Interviewer: A lone tyrosine at the end of a helix stands out in this site on an SDR family oxidoreductase from Streptomyces. Our binder is a nanobody, numbered sequentially along its chain rather than by an antibody scheme.

The target is: MSEQRVVLVTGGGTGIGAATARVLRTAGHQVVISGRRPEPLRRVAEETGALAHPSDVADPEAVRELVEATATAYGRLDGVVLNAGIGRGGAVGDTTAEDWEELIRTNLTGPFLLLRAAGGQQMRQR

The starting nanobody is: QVQLVETGGGLVQPGGSLRLSCTASGFTFSSKDMTWYRQAPGKQRELVAVILAGDGKGNYTDSVRGRFTISRDNTKNMVYLQMNSLKPEDTAVYYCNVFGPFSWGQGTQVTVSS

Computed backbone of the complex, before any changes:
Amino acid sequence: MSEQRVVLVTGGGTGIGAATARVLRTAGHQVVISGRRPEPLRRVAEETGALAHPSDVADPEAVRELVEATATAYGRLDGVVLNAGIGRGGAVGDTTAEDWEELIRTNLTGPFLLLRAAGGQQMRQR
Amino acid sequence: QVQLVETGGGLVQPGGSLRLSCTASGFTFSSKDMTWYRQAPGKQRELVAVILAGDGKGNYTDSVRGRFTISRDNTKNMVYLQMNSLKPEDTAVYYCNVFGPFSWGQGTQVTVSS
């Protein structure tokens, strides 16, 4: 059997994130799933046994709370699957400044905040 | 369908103790990690403790570590939270749960006041 790990999956309520959570749970790992919408997370949590923690990863306080909740639940954090993201197609002229800021927050700022928080937690586990 | 019923709350003085109980049904209890959450007035619900299905290991948020003990009885489908050395900041409605913070019962009120 593989060594049991504690993995946080962002965007874990739909798509690749949900599929990743299913595979990890089937393999016997402990999984926390996050995302902005509670209902998709609830369905995956009930299906797989993953622990859901709804969160906006672009919010620094929410990221700290998410990492802390993971450590509280399972005593450690071994890995993060950075899956949360948004895409936008269309002409550049149709993208508002607000749309661009949201893309940057979700796709770039959020991953950085999570890596920083997860790295800090892993250092404390040593 | 999942049903979780919390009991055991009450009014206690600082330094006192309470034991909360949660009766679970509608799922295979012995194979699931179980949780306690709390919600203080004007605050969001927060995770307090988790007890693992396998070895029954308890894990806790920093503010309660050393004072609270989570335990389970798989023969009765029950989860417990023993709360010692209670402080006014522990005042909250306490909820047990499985899977995450989605569906809430009525919870049980704990009030710590002199």

How do they meet?

Designer: That tyrosine, target Y74, lies against binder L52 in CDR2. Binder V50, N59 and framework L47 gather around target A73. In CDR3, F99 rests on target A45 and E46, P101 meets target P54, and F102 covers target P38, L41, R42 and A52. All structures and outcomes here are computed predictions, not laboratory measurements.

Interviewer: Is the first round, K32->Y + G54->S, an upgrade for binding?

Designer: Yes, a predicted upgrade, and it becomes the incumbent, the design we build on. Neither old residue has a steady contact. Now Y32 in CDR1 hydrogen-bonds to the backbone of target E46 and lies against G49, while S54 in CDR2 only grazes target Q30. The tyrosine looks the likelier contributor, but the changes arrive together.

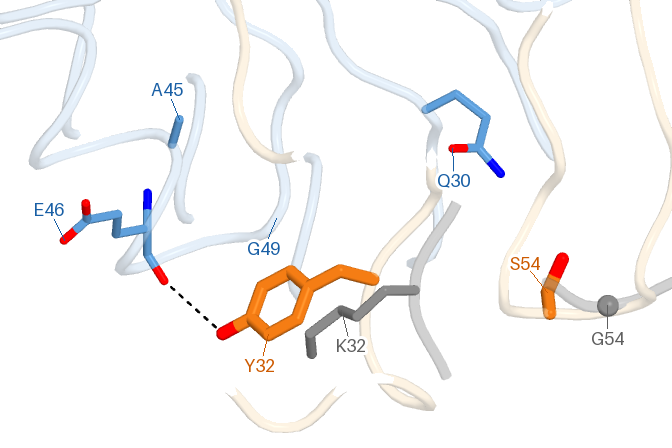
K32->Y + G54->S near target Q30, E46 and G49, with old side chains gray, new ones orange and target residues blue. In every panel, a dashed line is a polar contact in that particular model; some don't hold up in repeat predictions, and the text doesn't count them.

Interviewer: How does F102->Q + S103->W affect the thermodynamic favorability of binding?

Designer: It is predicted to fall sharply. In the incumbent's CDR3, F102 covers its patch and reaches target P54, while S103 hydrogen-bonds to target R42. The variant has no reliable placement. Losing a nonpolar ring or adding bulk next door could each be responsible.

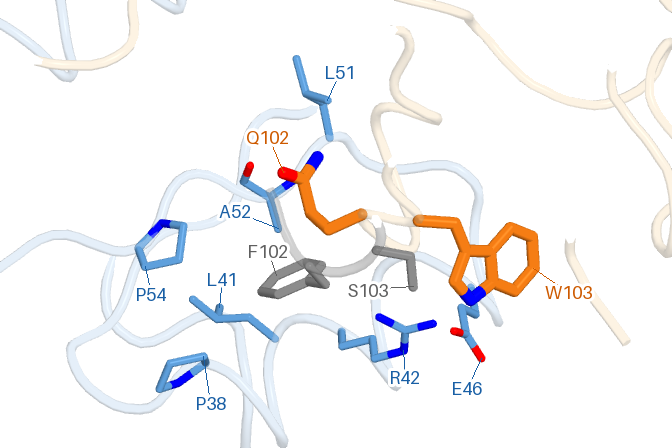
F102->Q + S103->W laid onto the earlier pose, beside target P38, L41, R42 and P54.

Interviewer: Does Y32->H + P101->D sacrifice binding strength?

Designer: Yes, a great deal of predicted strength, and the docking becomes uncertain. Histidine may not reach the backbone of target E46 as tyrosine does, and aspartate puts a charge where CDR3's proline meets target P54. I can't separate the effects.

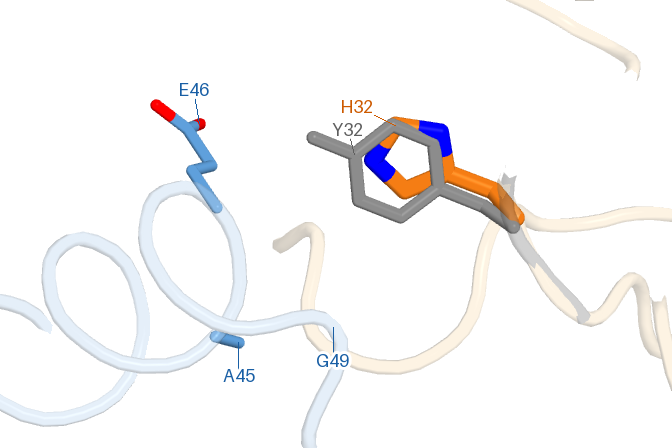
Y32->H laid onto the earlier pose, near target A45, E46 and G49.

Interviewer: In which direction does F99->I push binding?

Designer: Steeply downward in the prediction. Binder F99 lies across target A45 and E46, and its backbone hydrogen-bonds to that of target A52. With isoleucine, no convincing arrangement emerges. Being hydrophobic is apparently not enough, perhaps because a branched side chain can't replace a flat ring.

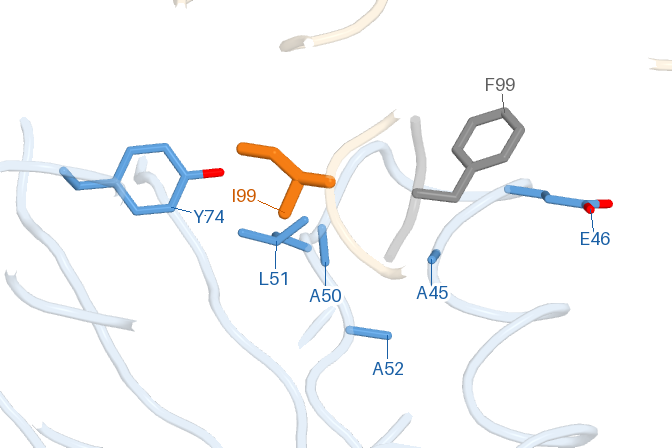
F99->I laid onto the earlier pose, near target A45, E46 and A52.

Interviewer: What does F99->N do to affinity?

Designer: It greatly lowers predicted affinity and leaves the pose unresolved. Asparagine could in principle keep the backbone bond to target A52, so I suspect it lacks the surface to cover target A45 and E46.

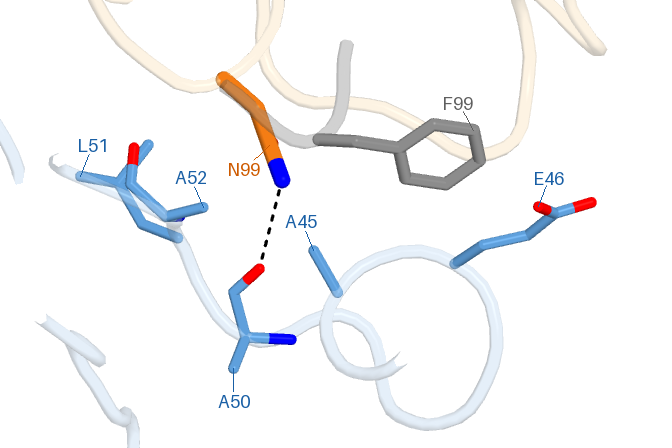
F99->N beside target A45, E46 and A52.

Interviewer: Is N59->D an upgrade over the incumbent?

Designer: No, a large predicted downgrade. N59 in CDR2 touches target A73 and Y74 and hydrogen-bonds to the A73 backbone. Aspartate has nearly the same shape, yet yields no dependable pose. Its negative charge may be unwelcome near the backbone carbonyls at that helix end.

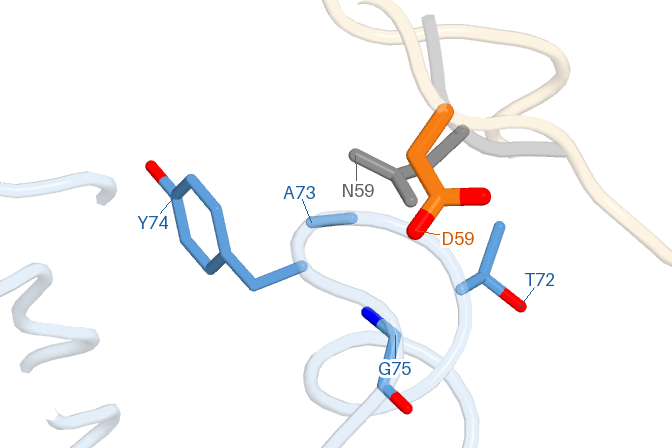
N59->D beside target T72, A73, Y74 and G75.

Interviewer: What happens to the favorability of binding with P101->W?

Designer: Computed favorability drops a long way. The incumbent sets P101 against target P54, whereas the variant can't be placed with confidence. Tryptophan may be too large, or the loop may need proline's rigidity, which would also fit the round containing aspartate here.

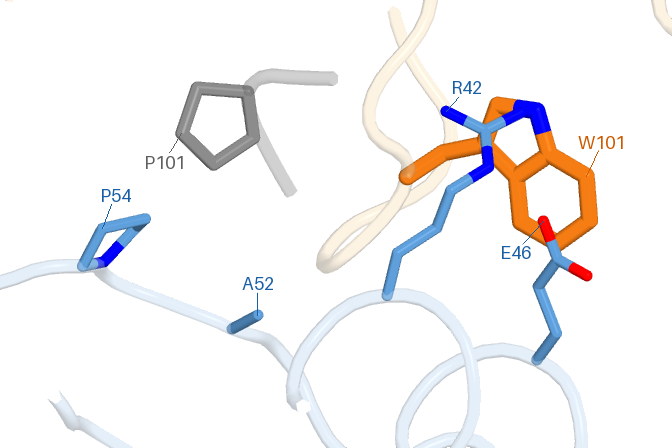
P101->W laid onto the earlier pose, near target R42, A52 and P54.

Interviewer: Does F99->Y cost any binding strength?

Designer: No, predicted strength improves, and this becomes the incumbent. Tyrosine keeps the packing against target A45 and E46 and the backbone bond to target A52. Its hydroxyl may suit the polar surroundings of the glutamate, but the contacts are unchanged and don't explain the gain.

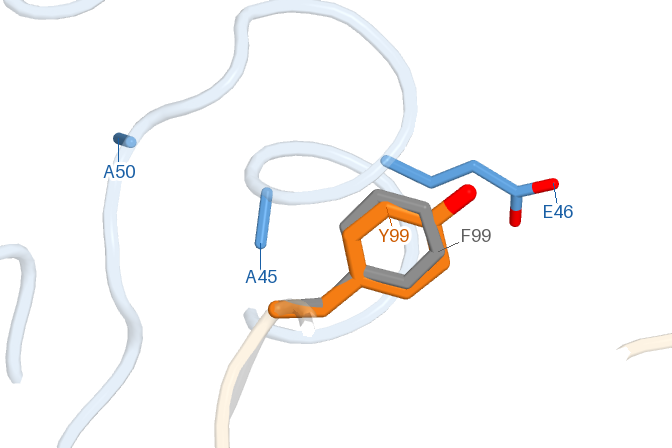
F99->Y beside target A45, E46 and A50.

Interviewer: Which way does V50->Y + Y99->W move binding?

Designer: Far downward, as modelled, with no trustworthy pose. Both changes enlarge side chains already touching the target: V50 in CDR2 against target A73, and Y99 against target A45 and E46. Crowding at either is plausible, so tryptophan alone can't be blamed.

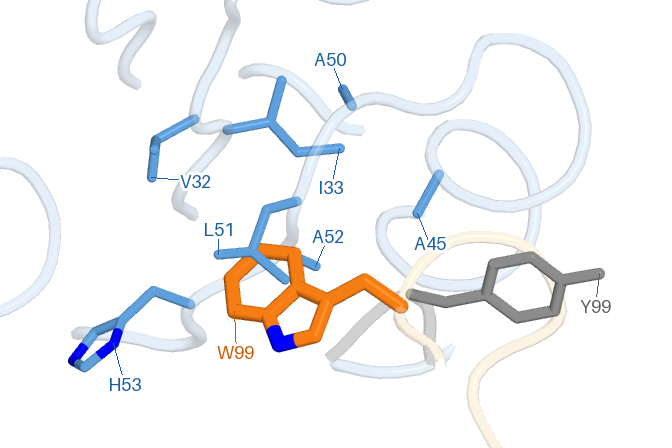
Y99->W laid onto the earlier pose, near target A45, L51 and A52.

Interviewer: How does affinity respond to S54->T + Y99->Q?

Designer: Expected affinity is much lower, and the binding geometry is unclear. Binder S54 has no steady contact to lose, whereas glutamine removes the ring lying on target A45 and E46. That makes position 99 my main suspect, though threonine isn't tested alone.

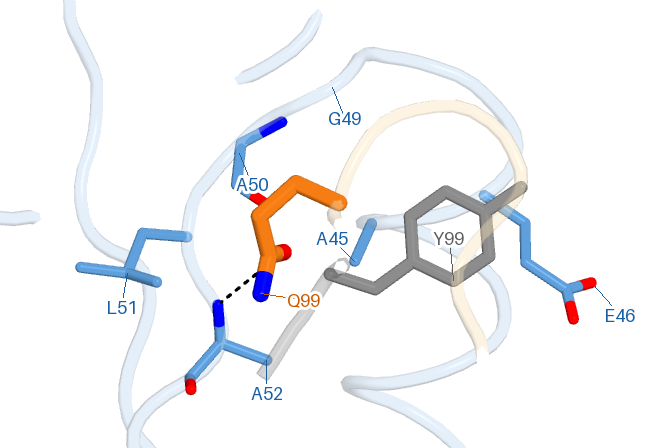
Y99->Q beside target A45, E46 and A52.

Interviewer: Would D33->N + N59->M be an upgrade?

Designer: No, it's a major predicted downgrade. In CDR1, N33 keeps the aspartate's hydrogen bond to target Y74 and adds one to target Q30. Binder M59 still touches target A73 and Y74 but loses the bond to the A73 backbone. That exchange doesn't readily explain so large a drop, and it shows that a new hydrogen bond guarantees nothing.

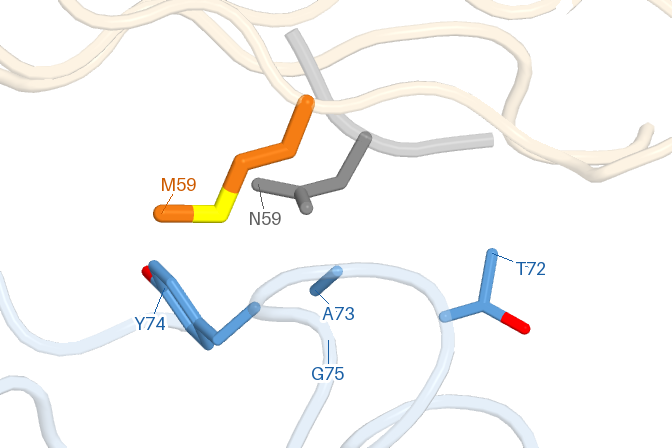
N59->M beside target T72, A73, Y74 and G75.

Interviewer: Does binding become more or less favorable with Y32->S?

Designer: Less favorable, by prediction. Serine loses both the hydrogen bond to the backbone of target E46 and the contact with target G49. It has a hydroxyl too, but presumably lacks the reach and surface that the ring provides.

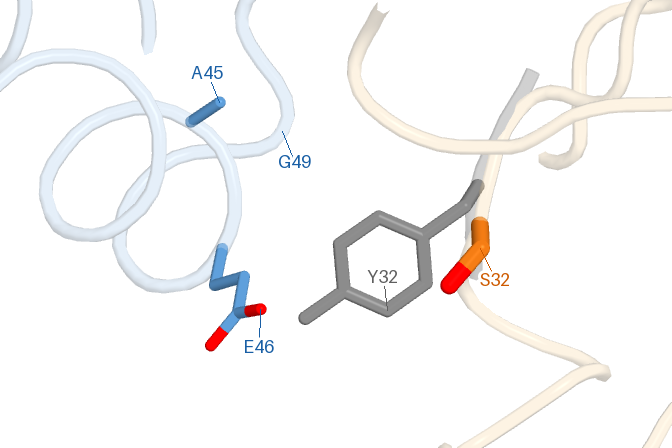
Y32->S beside target A45, E46 and G49.

Interviewer: Is strength sacrificed with L52->K + Y99->N?

Designer: Yes, predicted strength falls heavily, and no clear pose remains. Lysine brings a charge to the leucine's spot against target Y74, while asparagine removes the ring from target A45 and E46. Asparagine at 99 already fares badly alone, so this says little about lysine.

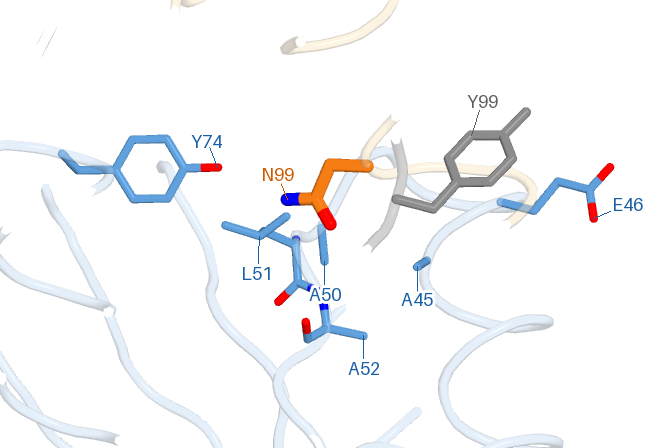
Y99->N laid onto the earlier pose, near target A45, E46 and A52.

Interviewer: Where does F102->W push binding?

Designer: Strongly downward in the prediction. Phenylalanine fits among target P38, L41, R42, A52 and P54, but tryptophan leaves the complex poorly defined. I infer that this largely nonpolar patch suits a single ring better than a larger fused pair.

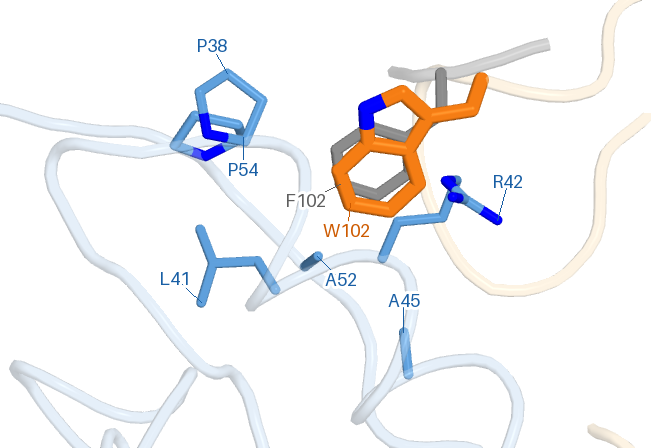
F102->W among target P38, L41, R42, A52 and P54.

Interviewer: What does L52->Q do to affinity?

Designer: It raises predicted affinity, giving a new incumbent. Glutamine keeps leucine's contact with target Y74, and also touches and hydrogen-bonds to target Q30. Its amide seems to suit that polar neighbor. Elsewhere, binder T35 gains contact with target L51, and binder L47 with target A69. Binder N59 loses its bond to the backbone of target A73, so that bond appears dispensable here.

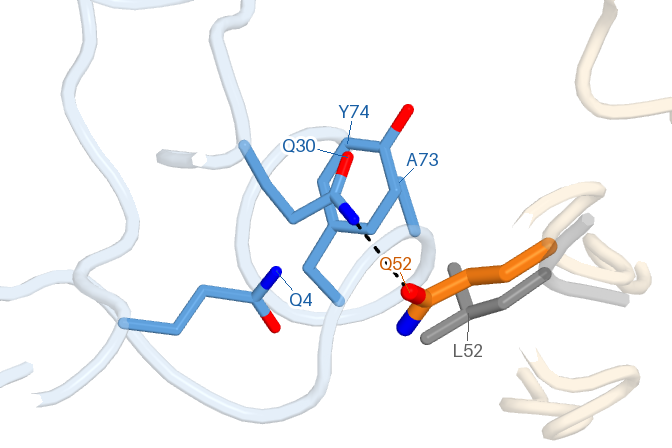
L52->Q beside target Q4, Q30, A73 and Y74.

Interviewer: Is Y99->I an upgrade on this incumbent?

Designer: No, a severe computed downgrade. Without the ring over target A45 and E46, the nanobody again has no reliable placement. The new CDR2 contacts apparently can't compensate.

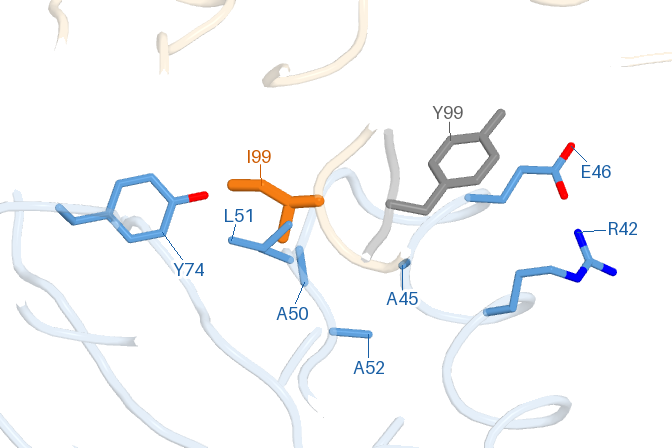
Y99->I laid onto the earlier pose, near target A45, E46 and A52.

Interviewer: How is the favorability of binding affected by G100->V?

Designer: It is predicted to plunge. G100 in CDR3 only brushes target L51 and A52, yet valine leaves the docking in doubt. There may be no room for a side chain, or the loop may need a backbone shape that glycine adopts easily.

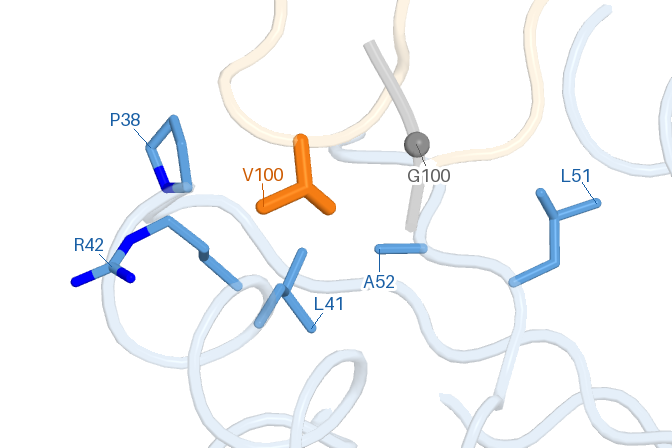
G100->V near target L41, R42, L51 and A52.

Interviewer: Does Q52->L + Y99->G give up binding strength?

Designer: Yes, the predicted loss is large, with no credible pose. Leucine can't make glutamine's hydrogen bond to target Q30, and glycine has no side chain to lay on target A45 and E46. Earlier incumbents dock with leucine, so glycine probably accounts for the lost pose.

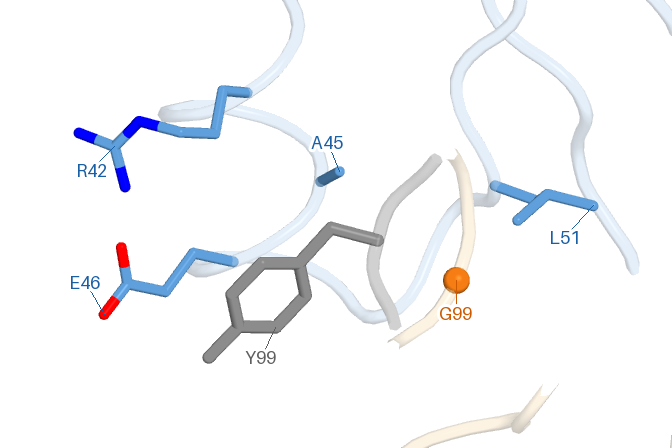
Y99->G laid onto the earlier pose, near target R42, A45, E46 and L51.

Interviewer: Which design comes out best overall?

Designer: The one carrying K32->Y + L52->Q + G54->S + F99->Y. It is predicted to bind far better than the start, and its interface is modelled with confidence.

Its sequence is: QVQLVETGGGLVQPGGSLRLSCTASGFTFSSYDMTWYRQAPGKQRELVAVIQASDGKGNYTDSVRGRFTISRDNTKNMVYLQMNSLKPEDTAVYYCNVYGPFSWGQGTQVTVSS

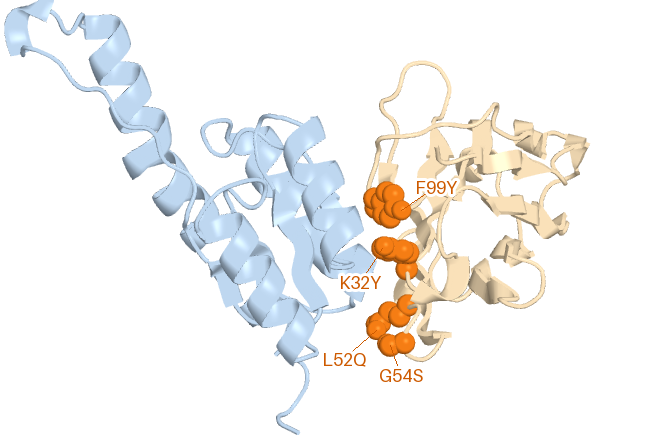
The whole final complex, with the target pale blue, the binder pale orange and side chains that differ from the start as orange spheres.

Interviewer: So what does this target want from a binder?

Designer: The predictions favor a closely fitted CDR3. Position 99 wants a six-membered aromatic ring, preferably tyrosine, over target A45 and E46, with its backbone bonded to target A52. After it come glycine at 100, proline at 101 against target P54, and phenylalanine at 102 on the patch around target L41.

Outside that loop, they favor binder Y32 reaching the backbone of target E46, and binder Q52 spanning target Q30 and Y74. Keep binder D33 and N59 around target Y74, binder T35 against target L51, and the nonpolar L47 and V50 against target A73, though of these only N59 is varied alone. Binder S54 has no demonstrated role.

They argue against nonaromatic residues at 99, extra bulk from 100 to 102, a short side chain like serine at 32, and a negative charge at 59.